Q: The target is arsenate reductase from Saprolegniaceae: MPATLYQNPLCNKCCTAKAMLLKYNEERPDESKLDYQVFEYLHVSWTREMLEDILAKIVPGEKSPSPLVMMRKIESEFTDLGLDKLDPVADRLRLLDAMIAHPILIERPIFIVDDKAVVARPADRIFELLS

The starting antibody Fv, numbered sequentially along each chain, is: VH: EVKLHQSGAELVNPGASVKISCKAPGYTLKGRLLEWVKQRPGHGLEWIGEIALYLGLINYNEKFKDKATFTADTSSNTAYMQLSSLTSDDSAVYYCAKLDSNYWGQGTTVTVSS VL: DIELTQSPSSMYASLGERVTITCKASQDVDDDLNWFQQKPGKSPKTLIYHLDSLVDGVPSRFSGSGSGQDYSLIISSLEFEDMGIYYCLQDKKYPFTFGGGTKLELK

The two are predicted to dock like this:
């Protein structure tokens, strides 16, 4: 299965993560190169199912990981929508729905390989998923 | 607390070169970003650059591109910074660090004699 | 290059006092603002990475906040061990740049 990088090409950490993937593959034989896809996260039609899948991969073994682990709290939307006042357990679905309605609220880059994912800040966290 | 181990202090002549080592016993830095930082006495901190260990991806501060050279040795889990053409302005303490963690070297004092 | 201006450059504070150190960036650095502490004679250590995330082992009395160009490090109740020099760093754009430092001394 191909790995996935959700990114914004204007974000420096996203550019660094992508450069690392290119260098990683340059030094590998063709049969062992990582197959990966790059998506601009602001243009993705997010769903609760997609977000729950990512959360489960970021925090494996946890039944209901907090949506906050993948959210950009610095964005004005976070405060303007009152998300800073929500209980991440009781209001979990509201946090997920906010990310669906406002993808800018999703932190980037996100790197996914098989059953694991990281928010790659700093960018070299992608190597937590590469062998 | 120091989790990276740097080579010892250097007293060197103007125009010489010095090579500072930084190793992480018991911790692999494979693929990780390692930062190099300069601190002169009574001055703040300056970012020299970073290296993605064992990938050959390097970002130098343009100010230091003709002064510093980063390398790494995979077999010993050791990163190096070489400083060339030393002048009195290069007298400083130099650190290696992983900025998102508590992994800072103890520093290497370089003194350029006159 | 993004310039970081720290305020104050030095200050005195009493044990138990709330301390606020500021860092002003010459341009927006989002949540790519980090804080370091350096005690006399020691190497720096990272307190906060990515705006407000405390590094493991850092006491909860430390917090970071801010957005855009204006950022703060807050010590909720000063302890003796908190004396030293505090630096901010932006890692949004190359080259990464540090603030000039804030020296915190016990009154």
């Amino acid at each position: 299965m191909p790995a996935t990088l959700y990114q914004n090409p204007l974000c420096n950490k996203c550019c660094t993560a992508k450069a690392m993937l290119l260098k990683y593959n340059e030094e590998r034989p063709d049969e062992s190169k990582l197959d990966y896809q790059v998506f601009e996260y602001l243009h993705v039609s997010w769903t609760r199912e997609m977000l729950e899948d990512i959360l489960a991969k970021i925090v494996p073994g946890e039944k209901s990981p907090s949506p906050l682990v993948m959210m950009r709290k610095i964005e004005s939307e976070f405060t303007d929508l009152g998300l800073d006042k929500l209980d991440p357990v009781a209001d979990r679905l509201r946090l997920l729905d906010a990310m669906i309605a406002h993808p800018i609220l999703i932190e980037r880059p996100i790197f996914i390989v098989d059953d694991k994912a990281v928010v790659a800040r700093p960018a070299d966290r992608i190597f937590e998923l590469l062998s | 607390e120091v989790k990276l181990h740097q080579s010892g202090a250097e007293l060197v002549n103007p125009g010489a070169s010095v090579k500072i080592s930084c190793k992480a016993p018991g911790y692999t830095l494979k693929g990780r970003l390692l930062e190099w930082v300069k601190q002169r006495p009574g001055h703040g901190l300056e970012w020299i650059g970073e290296i993605a260990l064992y990938l050959g991806l390097i970002n130098y501060n343009e100010k230091f591109k003709d002064k510093a050279t980063f390398t790494a040795d995979t077999s010993s889990n050791t990163a190096y910074m070489q400083l060339s053409s030393l002048t009195s302005d290069d007298s400083a303490v130099y650190y290696c660090a992983k900025l998102d963690s508590n992994y800072w070297g103890q520093g290497t004092t370089v003194t350029v004699s006159s | 290059d993004i310039e970081l201006t720290q305020s104050p450059s030095s200050m005195y504070a009493s044990l138990g006092e709330r301390v606020t150190i500021t860092c002003k960036a010459s341009q927006d650095v989002d949540d790519d603002l980090n804080w370091f502490q350096q005690k006399p004679g020691k190497s720096p250590k990272t307190l906060i990475y990515h705006l407000d995330s405390l590094v493991d082992g850092v006491p909860s009395r430390f917090s970071g906040s801010g957005s855009g160009q204006d950022y703060s490090l807050i010590i909720s109740s000063l302890e003796f061990e908190d004396m030293g020099i505090y630096y901010c760093l932006q890692d949004k754009k190359y080259p990464f740049t540090f603030g000039g430092g804030t020296k915190l001394e016990l009154k």

All structures and binding effects here are computed, not measured.

Are VL D30→S and VL Y94→F likely to strengthen binding?

A: Yes, the prediction improves, and this mutant becomes the incumbent. In CDR-L1, VL S30 trades a salt bridge to target R72 for a hydrogen bond. In CDR-L3, VL F94 still rests against target N12 but lacks the hydroxyl that bonded to T16. Those polar interactions seem dispensable, though neither replacement can take the credit alone.

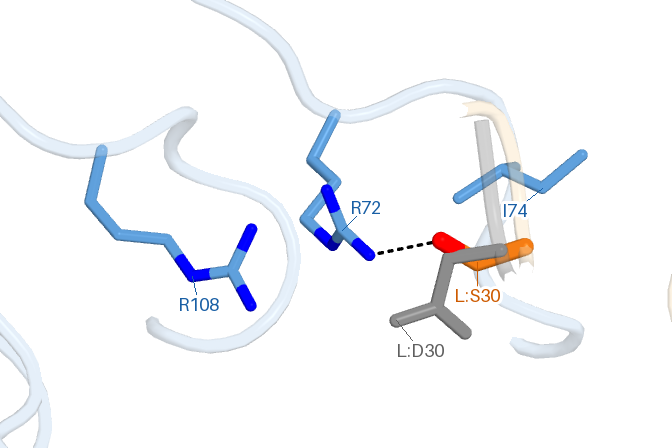
VL D30→S near target R72, I74 and R108, with the old side chain gray, the new one orange and target residues blue. The close-ups each come from a single predicted structure, whose polar contacts are dashed; the discussion ignores those that don't recur across predictions.

Q: Suppose someone swaps in VH L33→N and VL D32→G. Is that an upgrade?

A: No, a large predicted downgrade, with no reliable bound arrangement. In the incumbent, VH L33 in CDR-H1 lies against target M20 and D124, while VL D32 in CDR-L1 forms salt bridges with target K13 and R121. Losing a hydrophobic side chain and a well-matched charge together probably removes too much support.

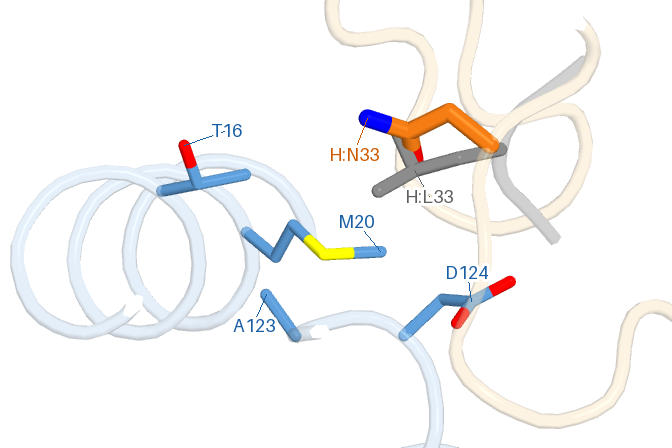
VH L33→N laid onto the incumbent's pose, near target T16, M20, A123 and D124.

Q: Does VH L57→K tend to improve or spoil binding?

A: It spoils predicted binding badly. VH L57 in CDR-H2 covers A19 and M20 on a target helix, whereas lysine finds no lasting contact. VH L55 also loses target F127, and new contacts from VH Y54 to target K23, Y24 and E27 do not compensate. A charged side chain appears ill suited to this nonpolar patch.

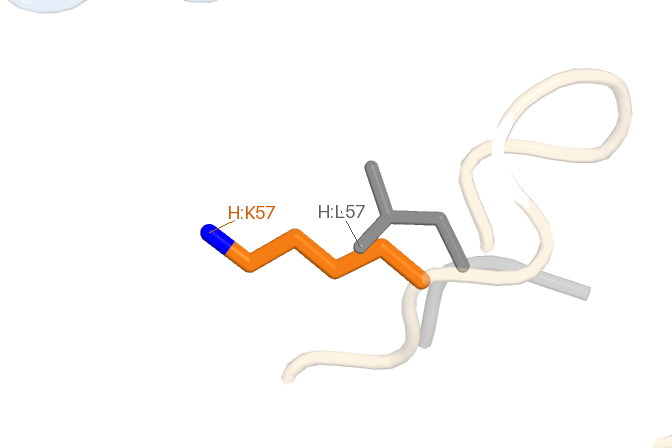
VH L57→K, with the old binder laid onto the new pose and no target residue close enough to draw.

Q: Is VH L55→V likely to strengthen binding?

A: Yes, likely, and it is carried forward. Leucine at this CDR-H2 position touches target M20, K23, Y24 and F127. Valine keeps K23 and Y24, while neighboring VH Y54 settles against target Y24 and F127. The shorter side chain may let the loop fit the helix better.

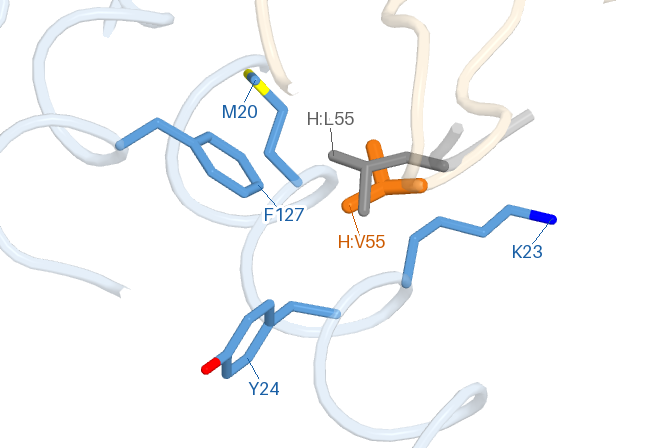
VH L55→V beside target M20, K23, Y24 and F127.

Q: Would VH L57→K together with VL D91→N be an upgrade?

A: No, a steep downgrade in the model, which cannot place the antibody with confidence. The lysine, already costly alone, again removes the leucine covering target A19 and M20. Asparagine also erases the charge that VL D91 in CDR-L3 uses for a salt bridge with target K13, but its share of the damage is unknown.

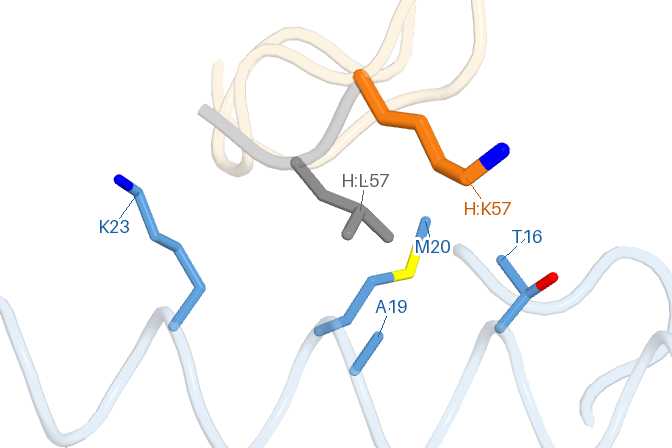
VH L57→K near target T16, A19, M20 and K23.

Q: Do VH V55→L and VL F96→P improve or spoil binding?

A: They are predicted to spoil it severely. The restored leucine regains target M20 and F127, but VH Y54 loses target Y24 and F127. In CDR-L3, VL F96 only grazes target N12, yet with proline that touch disappears and VL F94 also leaves N12. A new salt bridge from VH R32 to target D124 is no rescue. Beyond undoing a helpful replacement, this mutant may distort CDR-L3.

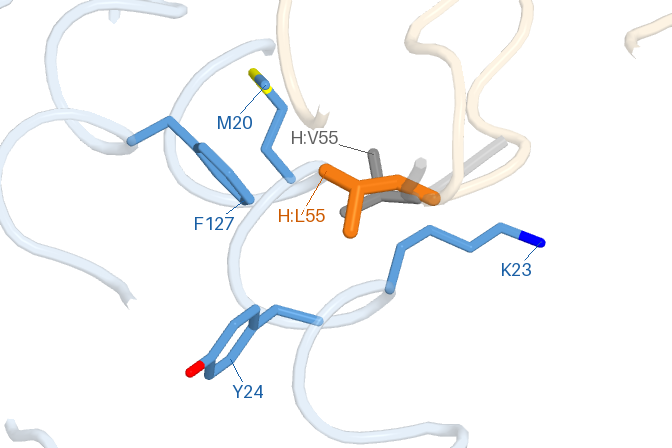
VH V55→L beside target M20, K23, Y24 and F127.

Q: Are VH R32→I, VH Y54→R and VH D100→S likely to strengthen binding?

A: Yes, likely, and all three enter the incumbent. In CDR-H1, VH I32 gives up a hydrogen bond to the backbone of target D124 and only brushes that residue. VH R54 loses the tyrosine's contact with target Y24 but keeps F127 and hydrogen-bonds to the S131 backbone, despite the like charge of target R28 nearby. VH S100 in CDR-H3 stays against target P122, and VH A52 and VH V55 now meet target M20. Closer seating around M20 may help, but the contributions cannot be separated.

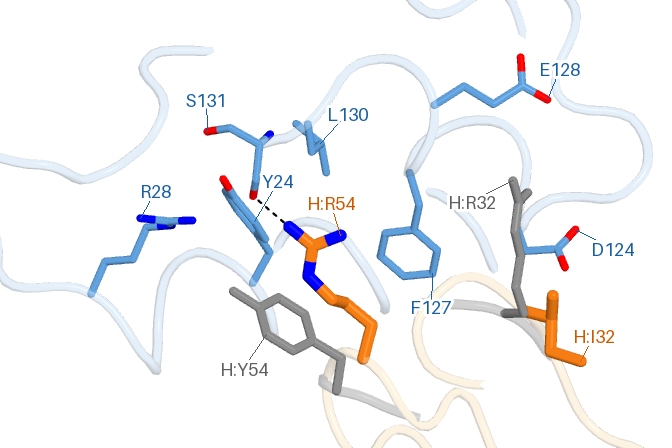
VH Y54→R and VH R32→I, with target Y24, R28, D124, F127 and S131 among the surrounding residues.

Q: Suppose VH G31→D and VL D91→L go in. Is that an upgrade?

A: No, a predicted downgrade. VH D31 in CDR-H1 skims target D124 and F127, just as glycine does. VL L91 keeps the backbone hydrogen bond to target K13 but cannot form the salt bridge. VH A52 also loses target M20, and VL Y49 loses target P122. The missing charge pair is a plausible cause, although an acid near target D124 could contribute.

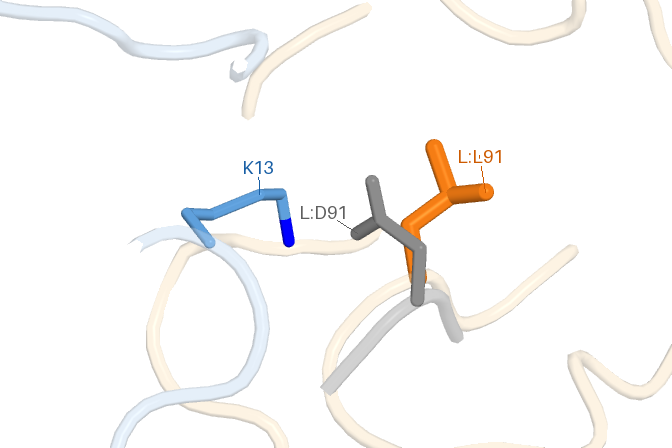
VL D91→L beside target K13.

Q: Do VH G31→M and VH A52→V improve or spoil binding?

A: They tend to spoil it, by the prediction. VH M31 leans on target F127, and VH V52 in CDR-H2 adds F127 to alanine's contact with M20. VH R54 gains target Y24, but VH V55 loses target M20. The extra bulk may crowd this patch, so added contact need not mean a better fit.

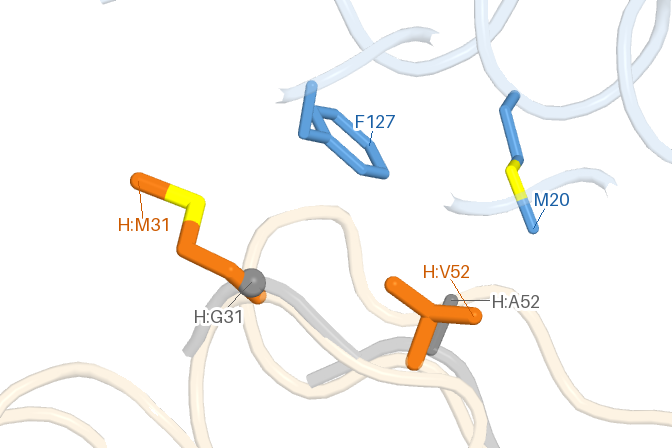
VH A52→V and VH G31→M near target M20 and F127.

Q: Is VH G31→K alone likely to strengthen binding?

A: No, it is probably neutral, so the incumbent stays. Like glycine, lysine makes only glancing contact with target D124 and F127. No salt bridge to D124 appears, which suggests that this position lies at the rim of the interface.

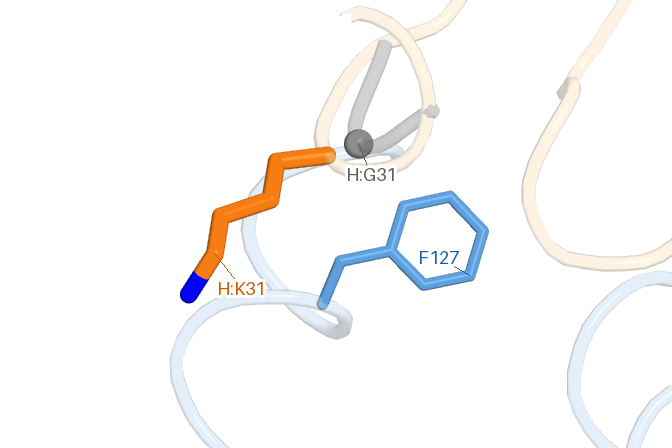
VH G31→K near target F127.

Q: Would VH V55→Q, VH L57→S and VL Y49→I be an upgrade?

A: No, a major predicted downgrade, leaving no trustworthy pose. In the incumbent, VH V55 and VH L57 together cover target A19, M20, K23, Y24 and F127, and the framework residue VL Y49 rests on target P122. Polar side chains probably serve that largely hydrophobic surface poorly, and losing the aromatic ring may add to the cost.

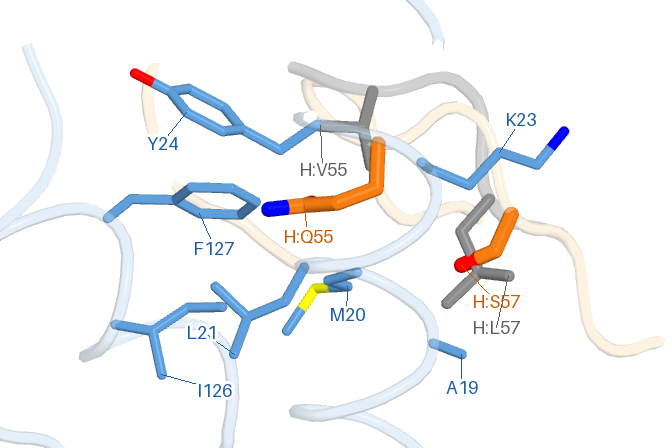
VH V55→Q and VH L57→S laid onto the incumbent's pose, near target A19, M20, K23, Y24 and F127.

Q: Do VH L33→A, VH R54→S and VL D91→Y improve or spoil binding?

A: They spoil predicted binding heavily, and the placement becomes uncertain. Alanine has less surface to offer target M20 and D124, serine lacks arginine's reach toward target F127 and S131, and tyrosine has no charge to pair with target K13. Any of these losses could matter.

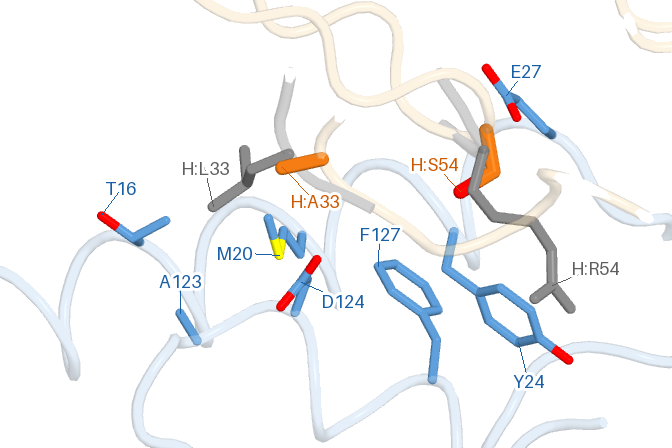
VH R54→S and VH L33→A, with target M20, Y24, D124 and F127 among the nearby residues.

Q: Is VH G31→L likely to strengthen binding?

A: No, the prediction is about level, and glycine stays. Leucine likewise only skims target D124 and F127. With a charged and a hydrophobic side chain each making little difference, this position looks tolerant.

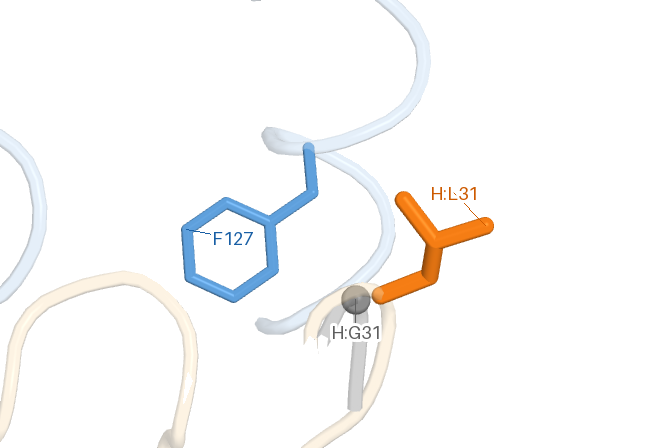
VH G31→L near target F127.

Q: Suppose someone swaps in VH R54→D, VL Y49→W and VL F96→G. Is that an upgrade?

A: No, a large computed downgrade. VH D54 loses target F127 and S131 and merely brushes E27, another acid. VL W49 fails to hold target P122, and VL G96 gives up phenylalanine's contact with target N12. VH A52 and VH V55 also leave target M20, and VL F94 again leaves target N12. That recurring loss hints that VL F96 supports its neighbor.

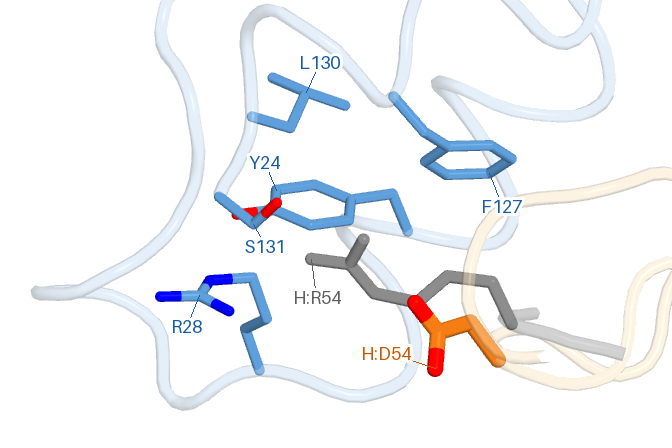
VH R54→D near target Y24, R28, F127, L130 and S131.

Q: Do VH A52→S and VH L53→P improve or spoil binding?

A: They are predicted to improve it, and this mutant becomes the incumbent. VH S52 only grazes target M20 and F127, where alanine sits against M20, and neither leucine nor proline at VH 53 holds a lasting target contact. The contacts do not explain the gain. Proline might steady CDR-H2, but that is conjecture.

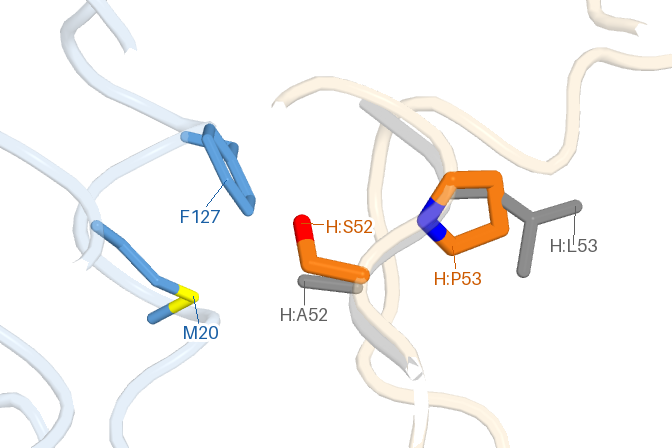
VH A52→S and VH L53→P near target M20 and F127.

Q: Are VH L33→R and VH G56→E likely to strengthen binding?

A: No, they probably weaken it greatly. VH R33 still lies against target M20 and D124 and gains a salt bridge to D124, but leucine's backbone hydrogen bond is gone, as is the salt bridge from VH K98 to that same aspartate. VH E56 in CDR-H2, like glycine, hardly reaches target K23. Arginine may simply displace an existing partner, while losing glycine could strain the loop.

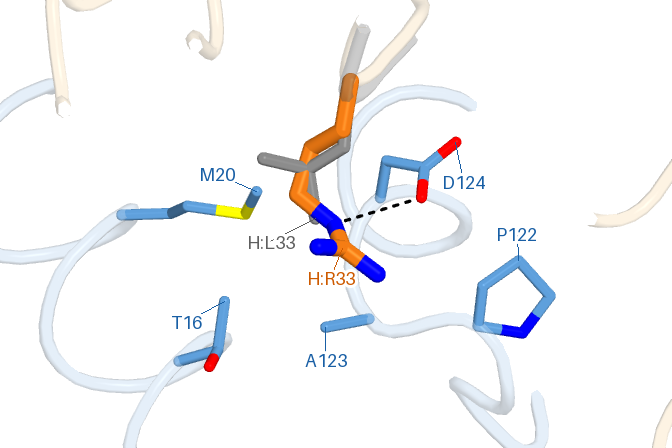
VH L33→R near target T16, M20, P122, A123 and D124.

Q: Which design is best overall?

A: The incumbent carrying VH R32→I, A52→S, L53→P, Y54→R, L55→V and D100→S, with VL D30→S and Y94→F. Its modelled interface is confident, and it is predicted to bind far better than the start.

Its sequence is: VH: EVKLHQSGAELVNPGASVKISCKAPGYTLKGILLEWVKQRPGHGLEWIGEISPRVGLINYNEKFKDKATFTADTSSNTAYMQLSSLTSDDSAVYYCAKLSSNYWGQGTTVTVSS VL: DIELTQSPSSMYASLGERVTITCKASQDVSDDLNWFQQKPGKSPKTLIYHLDSLVDGVPSRFSGSGSGQDYSLIISSLEFEDMGIYYCLQDKKFPFTFGGGTKLELK

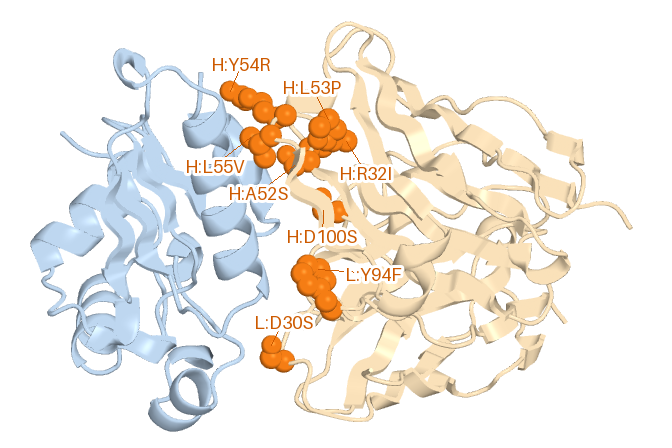
The whole final complex, with the target pale blue, the binder pale orange and side chains that differ from the start as orange spheres.

Q: What does this target want from a binder?

A: The predictions favor modest hydrophobic side chains over target A19, M20, Y24 and F127, supplied by VH L33, VH V55 and VH L57. The clearest evidence is for valine over leucine at VH 55 and leucine over lysine at VH 57. At the edge, VH R54 reaches target F127 and the backbone of L130 and S131.

They also favor matched charges: VH K98 for target D124, VL D31 for target R72 and R121, VL D32 for target K13 and R121, and VL D91 for target K13. Aromatic VL Y49 and small VH S100 meet target P122, while VL F94 meets target N12, apparently supported by VL F96. VH 31 offers little to gain.

The predictions argue against polar or charged residues at VH 33, 55 and 57, extra bulk at VH 52, removing the acids facing target K13, and losing the ring at VL 96. Most of these cautions come from combined replacements, so the blame on any single position remains an inference.